Sequence edits to a nanobody against a DUF5063 protein

The target was a DUF5063 domain-containing protein, or possibly one domain of it, from an unclassified Hymenobacter. Its modelled binding site combined helices bearing charged and aromatic side chains with a loop carrying two glutamates.

Target sequence: MKYVPLVEMLGSESFQRFTTLSRHYCLLIESKEPVVPEAFLKQMQQVLLDLYSAALKLEWIDLQTNVEPEVPKTNLPLILRVIEGKLAAYRYYWSVFDPVSMDDIEPSCGDLHDDLGDIYKELKYSLLVFDLQTADSQENAAWQFKNDFVSHWSDHCINALRALHFFIQKVEN

Starting nanobody (VHH) sequence: DVQLQASGGGSVQAGGSLRLSCVASQNITGARYMGWYRQVPGSQRERVALISKLIIIYAGSVEGRFTISRDNAKNSIYLQMNNLKPEDSAVYYCRAAYSDLYWGQGTQVTVSS

Predicted complex (target, then binder):
């Protein structure tokens, strides 16, 4: 596995862009400003495209710290209610479990609200850890941003983008 | 909700070996990572070993002596601890990161000189 030094990563334009986009995503989800659902579809489409692109440039660091700070967990049921209030019925979509397996033809019901909520929860946790502003916390967060993207929320992001694309098409056509 | 059941702790002489086990109540292939942590009274809980689909990480103090492994069929991770030292004495905790973060109950490891 190839690693980059932590100091190099934290100072890089790509990492700083990723954290900036992550904060923006979380603020859009958290915002209590009224928004028309169709406008929110477009906001989510754009920010998730930018976020995914930035996440692809994240590098692995060699995690040296053994101290892992804890931060408050996300109240996911509350966040899902906020998302429901923004998106209303723009929620369920069809997919397949493994889209590159030609034998996997059973439809699977995806949930855009859960996709957005899972992305929010994972990014928010790592941002809170990062913002503790100690060397240990920044090292843990930098590692976790990459690991969580690769191992979990990248799939949610792609599924959400596909759903958003088709919901937006329906609204505009 | 995920339950993690840790076992395998005990008392051994320095130089001895122990194997810790952690059984998860959900399919561990769904975890973003799992790991073993330890805590001595009065100190912060520290990471000992971490395993994800792509990466295995060890604390420098245990590298070469401890081995983390995963058995997906048994929904379990393990920590093989060889050449144990008195400073390895601690309560050991299993952790799993699914959508949420979970801790198992601790298992005591005591290494006597």

All structures were predicted, and changes in binding were computed from them rather than measured. Residues are numbered sequentially along each chain, not by an antibody scheme. Each candidate was made from, and compared with, the best design so far, called the parent. Edited residues belong to the binder, and their contact partners to the target.

1. Leu101→Lys in CDR3 was predicted to strengthen binding. Leucine had rested against target Tyr125 and made a backbone hydrogen bond to Lys73. Lysine gave up that bond but kept the packing, adding a salt bridge to Glu68 and a hydrogen bond to Gln144. Its long stem and charged tip plausibly suited this mixed surface. The edit was carried forward.

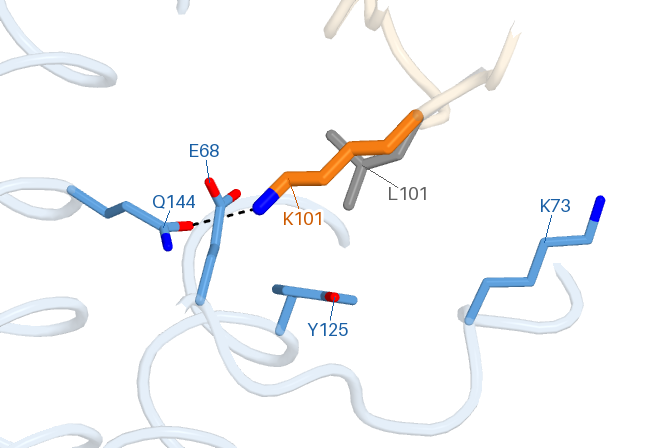
Leu101→Lys, with the old side chain in gray, the new one in orange, and target Glu68, Lys73, Tyr125 and Gln144 in blue. Only one of the repeated predictions is pictured each time, with dashes for its possible hydrogen bonds; the description keeps to bonds found in a majority of the models.

2. With Ile55→Gly in CDR2, predicted binding was much weaker. Isoleucine had touched target Met1 and Trp60, whereas glycine held no stable contact. Binder Leu54 picked up both partners, but binder Lys53 lost a hydrogen bond to the Ser151 backbone, and Lys101 its salt bridge to Glu68. These indirect losses may have contributed, and the edit was dropped.

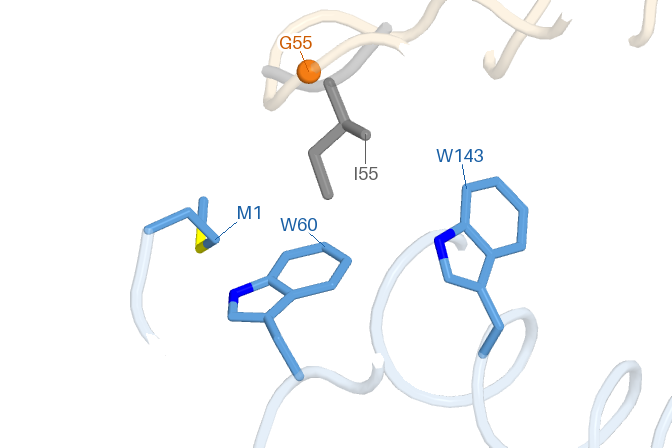
Ile55→Gly, shown with target Met1, Trp60 and Trp143.

3. The candidate combining Tyr33→Trp (CDR1), Leu54→Glu (CDR2) and Asp100→Asn (CDR3) was predicted to bind much worse. Trp33 still met target Trp143 but, lacking the hydroxyl, lost the hydrogen bond to Glu68. Glu54 stayed against Val150. Neutral Asn100 replaced salt bridges to Lys73 and Lys121 with a hydrogen bond to Lys121. Poorer polar pairing was a plausible cause, though no single edit could be blamed. The parent was retained.

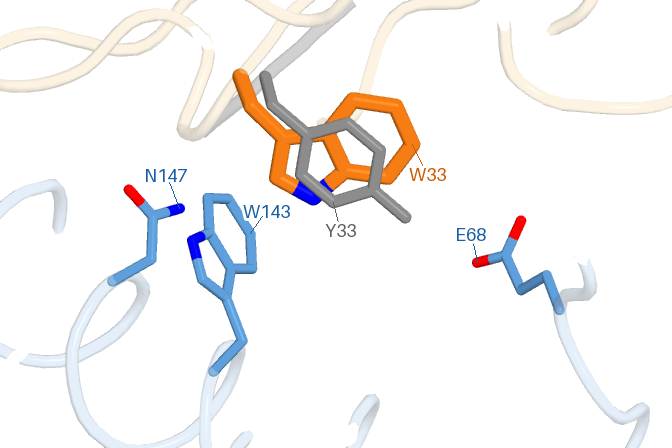
Tyr33→Trp, shown with target Glu68, Trp143 and Asn147.

4. Leu54→Glu alone left predicted binding essentially unchanged. Glutamate preserved leucine's contact with target Val150 and also reached Trp60. The edit was not kept, but it suggested that the preceding loss involved the other two edits.

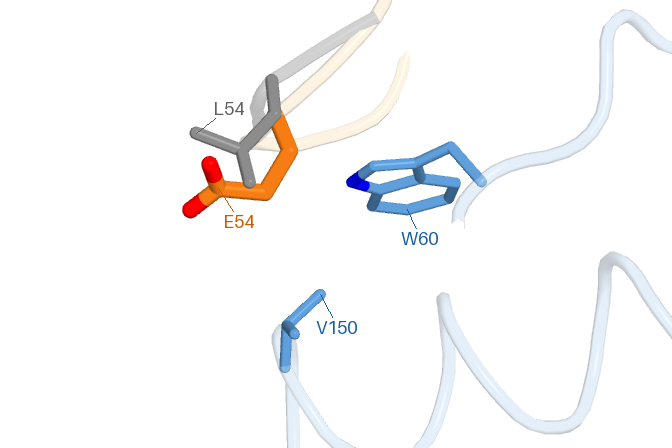
Leu54→Glu, shown with target Trp60 and Val150.

5. Together, Leu54→Glu and Ile56→Lys in CDR2 and Tyr98→Leu in CDR3 were expected to help. Position 54 shifted from target Val150 to Trp60, while positions 56 and 98 had no lasting contact before or after. Binder Ile55 gained packing against Trp143 and Ser99 a backbone hydrogen bond to Lys121, although Lys101 lost its bridge to Glu68. Both gains had also appeared with Glu54 alone, so the contacts did not explain the improvement. All three edits entered the parent.

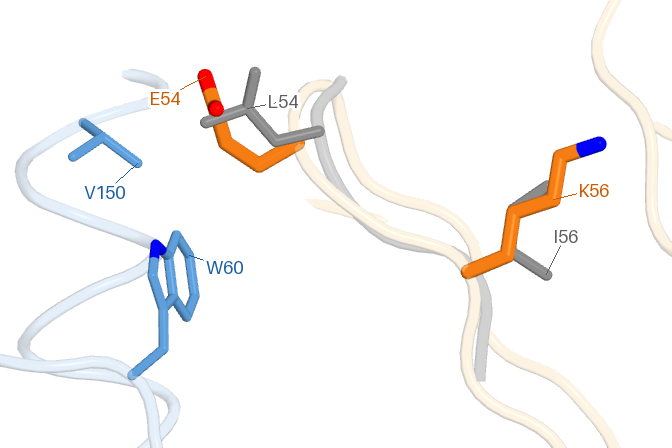
Leu54→Glu and Ile56→Lys, shown with target Trp60 and Val150.

6. The predicted effect of Arg32→Tyr in CDR1 was strongly negative. Arginine had formed salt bridges with target Glu122 and Asp148. Tyrosine hydrogen-bonded to Glu122 and His152 but left Asp148 unengaged, while binder Asp100 lost its bridge to Lys121 and Lys101 its bond to Gln144. A bulky ring appeared ill suited to this acidic patch, and arginine stayed.

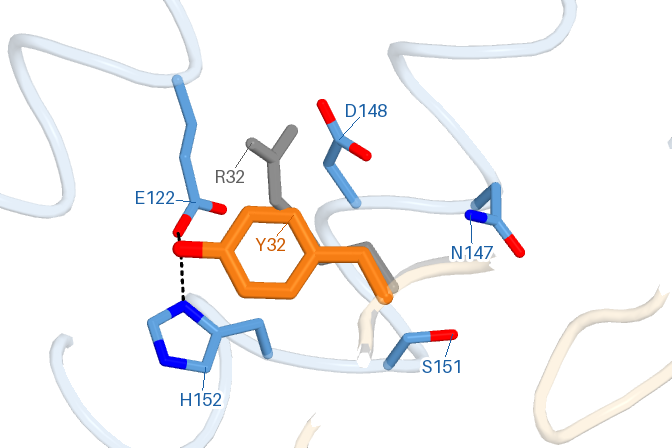
Arg32→Tyr, shown with target Glu122, Asp148 and His152.

7. Arg32→Asn made little difference to predicted binding. The small amide replaced the salt bridges with hydrogen bonds to both target Glu122 and Asp148, and kept a backbone bond to Asn147. Engaging both carboxylates therefore seemed more important than carrying a positive charge. The parent was unchanged.

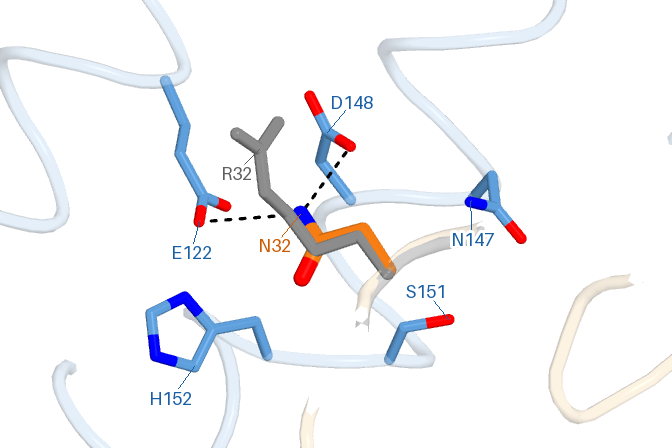
Arg32→Asn, shown with target Glu122, Asn147, Asp148 and Ser151.

8. The reversion Lys101→Leu was predicted to bind about as well as the parent. Leucine retained the contacts with target Tyr125 and Lys73 but lost the Gln144 hydrogen bond, and binder Asp100 lost its bridge to Lys121. Lysine no longer paired with Glu68 in this parent, which may explain why its earlier advantage had faded. The reversion was not adopted.

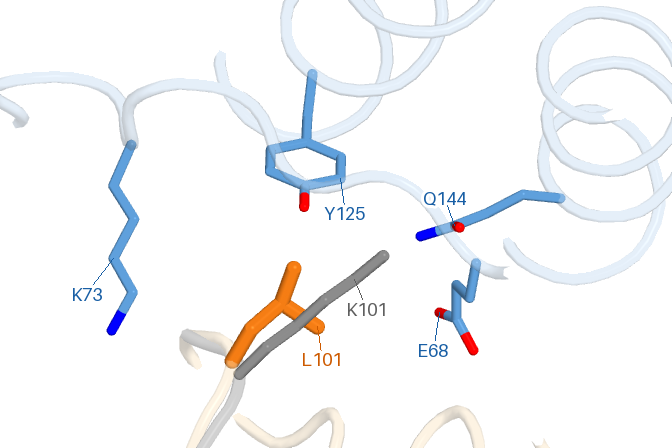
Lys101→Leu, shown with target Glu68, Lys73, Tyr125 and Gln144.

9. Arg32→Phe, Ile55→Ala and Lys101→Asn were jointly predicted to weaken binding greatly. Phenylalanine lay against target Glu122 and His152 but offered no polar group to the carboxylates. Neither Ala55 nor Asn101 maintained a contact, and binder Tyr33 disengaged from Glu68 and Trp143. With losses in all three CDRs, each edit's share was unclear. None was kept.

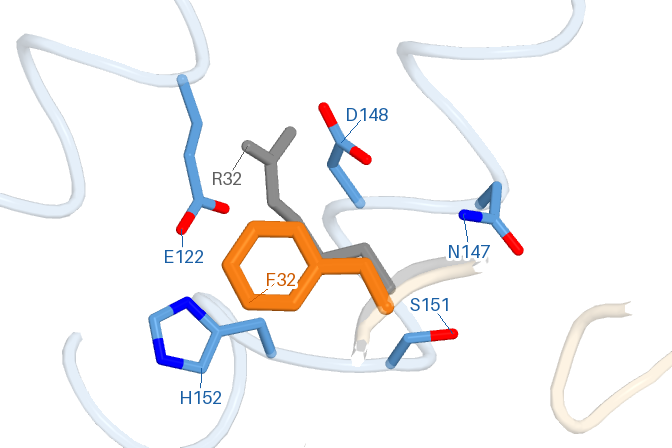
Arg32→Phe, shown with target Glu122, Asp148 and His152.

10. Asp100→Ile in CDR3 was expected to hurt considerably. Isoleucine still touched target Lys73 but could not form the salt bridge to Lys121, and a restored bridge from binder Lys101 to Glu68 did not compensate. A hydrophobic group was probably a poor match for the two target lysines. Aspartate was retained.

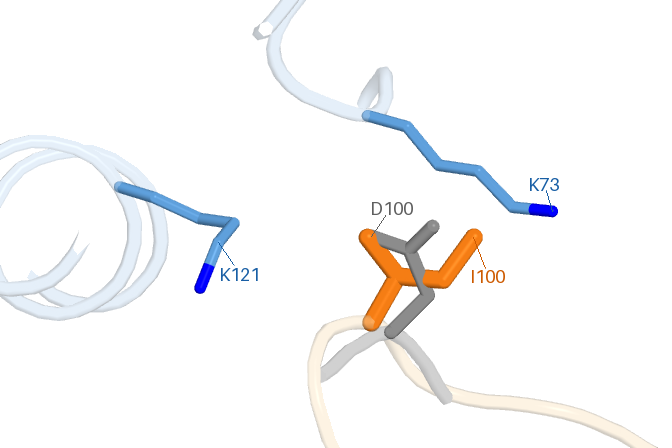
Asp100→Ile, shown with target Lys73 and Lys121.

11. Ile55→Gly, repeated on the current parent, was predicted to strengthen binding. Contacts with target Met1, Trp60 and Trp143 disappeared, and binder Ser52 exchanged a hydrogen bond to Asn147 for packing against Trp143. These changes did not readily explain the reversal from candidate 2. Glycine's flexibility may have suited a loop now containing Glu54 and Lys56. This candidate became the parent.

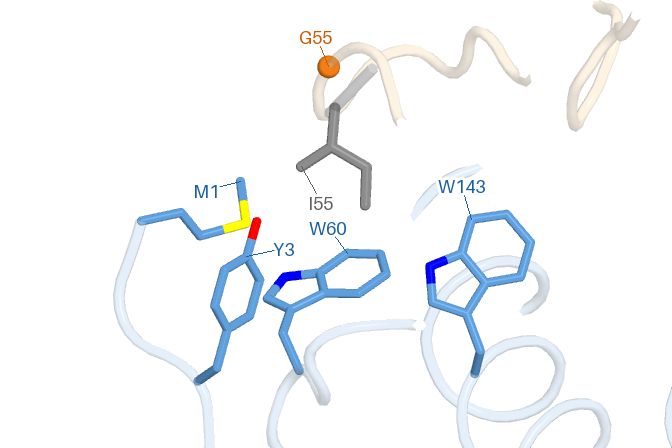
Ile55→Gly, shown with target Met1, Tyr3, Trp60 and Trp143.

12. Lys53→Tyr in CDR2 had a roughly neutral predicted effect. Lysine had only grazed target Ser151, whereas tyrosine settled against Val150, and binder Glu54 gained contacts with Met1 and Tyr3. Extra contact here apparently added little, and the edit was set aside.

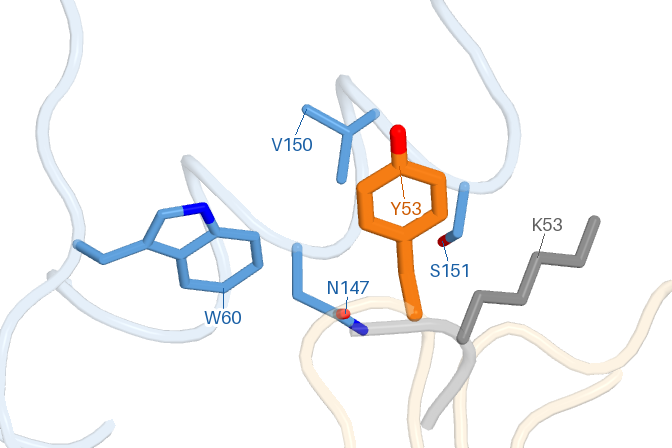
Lys53→Tyr, shown with target Trp60, Val150 and Ser151.

13. With Arg32→Tyr, Glu54→Leu and the CDR3 edit Ser99→Trp, predicted binding was far weaker. Tyr32 again bonded to target Glu122 without engaging Asp148, and this time lost the backbone bond to Asn147. Leu54 touched Met1 as well as Trp60, while Trp99 merely preserved the backbone bond to Lys121. Candidate 6 made Tyr32 the likeliest cause, though the other edits may have contributed. The parent stood.

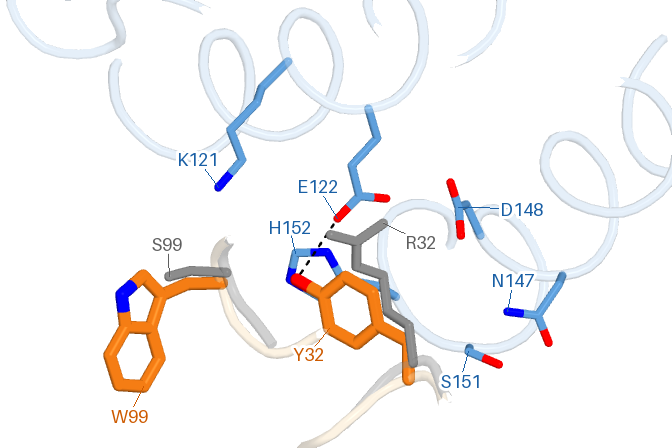
Arg32→Tyr and Ser99→Trp, shown with target Lys121, Glu122, Asn147 and Asp148.

14. Predicted binding stayed about level after Ser52→Asn in CDR2. Packing against target Trp143 gave way to a hydrogen bond with Asn147, apparently an even trade. Serine was kept.

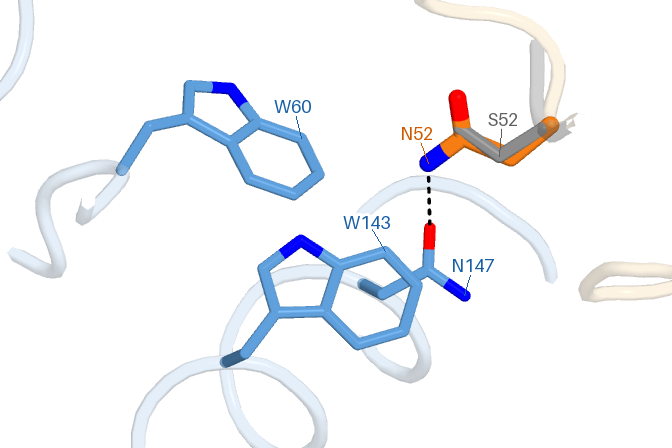
Ser52→Asn, shown with target Trp60, Trp143 and Asn147.

15. The Asp100→Gln candidate was predicted to bind worse. Glutamine remained against target Lys73 and hydrogen-bonded to the Thr74 backbone, but the salt bridge to Lys121 was lost. That lysine now lay near the like charge of binder Arg32. Polarity alone seemed unable to replace the negative charge, and the edit was discarded.

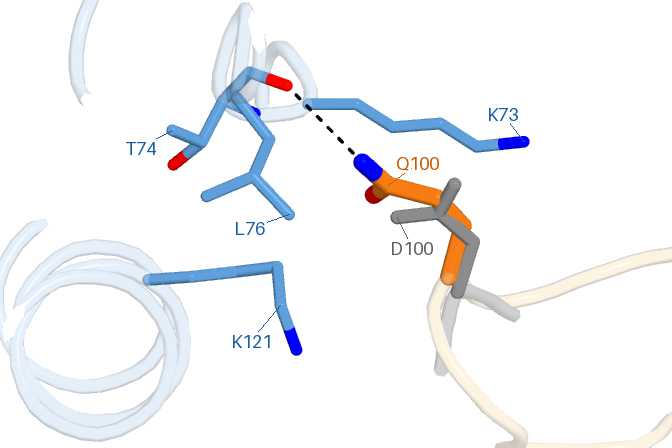
Asp100→Gln, shown with target Lys73, Thr74 and Lys121.

16. Arg32→Asp, Glu54→Asp and Lys101→Arg had a strongly negative predicted effect in combination. Asp32 placed a negative charge beside target Glu122 and Asp148. Asp54 stayed on Trp60, and Arg101 kept Tyr125 while trading its bonds to Lys73 and Gln144 for a bridge to Asp148. Binder Asp100 also lost its bridge to Lys121. Repulsion at position 32 was a likely contributor but was not tested alone. The edits were not kept.

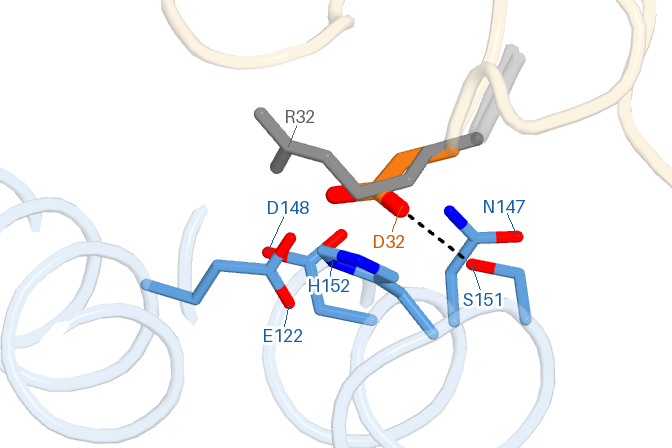
Arg32→Asp, shown with target Glu122, Asn147, Asp148 and Ser151.

Candidate 11 was the best design overall and was predicted to bind far better than the start. It carried Leu54→Glu, Ile55→Gly, Ile56→Lys, Tyr98→Leu and Leu101→Lys.

Final sequence: DVQLQASGGGSVQAGGSLRLSCVASQNITGARYMGWYRQVPGSQRERVALISKEGKIYAGSVEGRFTISRDNAKNSIYLQMNNLKPEDSAVYYCRAALSDKYWGQGTQVTVSS

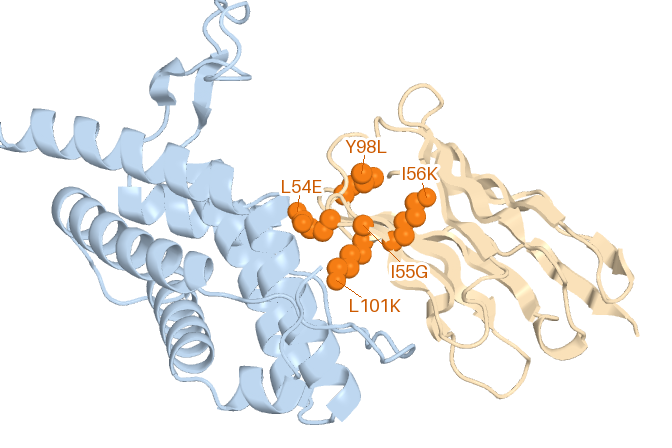
The final complex, with the target in pale blue, the binder in pale orange, and side chains that differ from the start as orange spheres.

In the confidently predicted final interface, unchanged binder residues held the target's acidic loop: Tyr33, Tyr37, Arg47 and Arg95 bonded to Glu68, and Arg95 and Trp103 to Glu70. Binder Tyr33, Leu50, Ser52 and Ile57 covered target Trp143. Most of these positions were never edited, so their importance was inferred from contacts.

The predictions favored a side chain at binder position 32 that donates hydrogen bonds to both target Glu122 and Asp148, either arginine or asparagine, and a negatively charged aspartate at 100 beside target Lys73 and Lys121. At 101 they favored a side chain long enough to reach target Tyr125, with lysine ahead of leucine only when it also paired with Glu68. CDR2 tolerated several edits, but Gly55 was favored only once Glu54, Lys56 and Leu98 were present. The choices to avoid, by these predictions, were aromatic and probably acidic residues at 32, and uncharged residues at 100.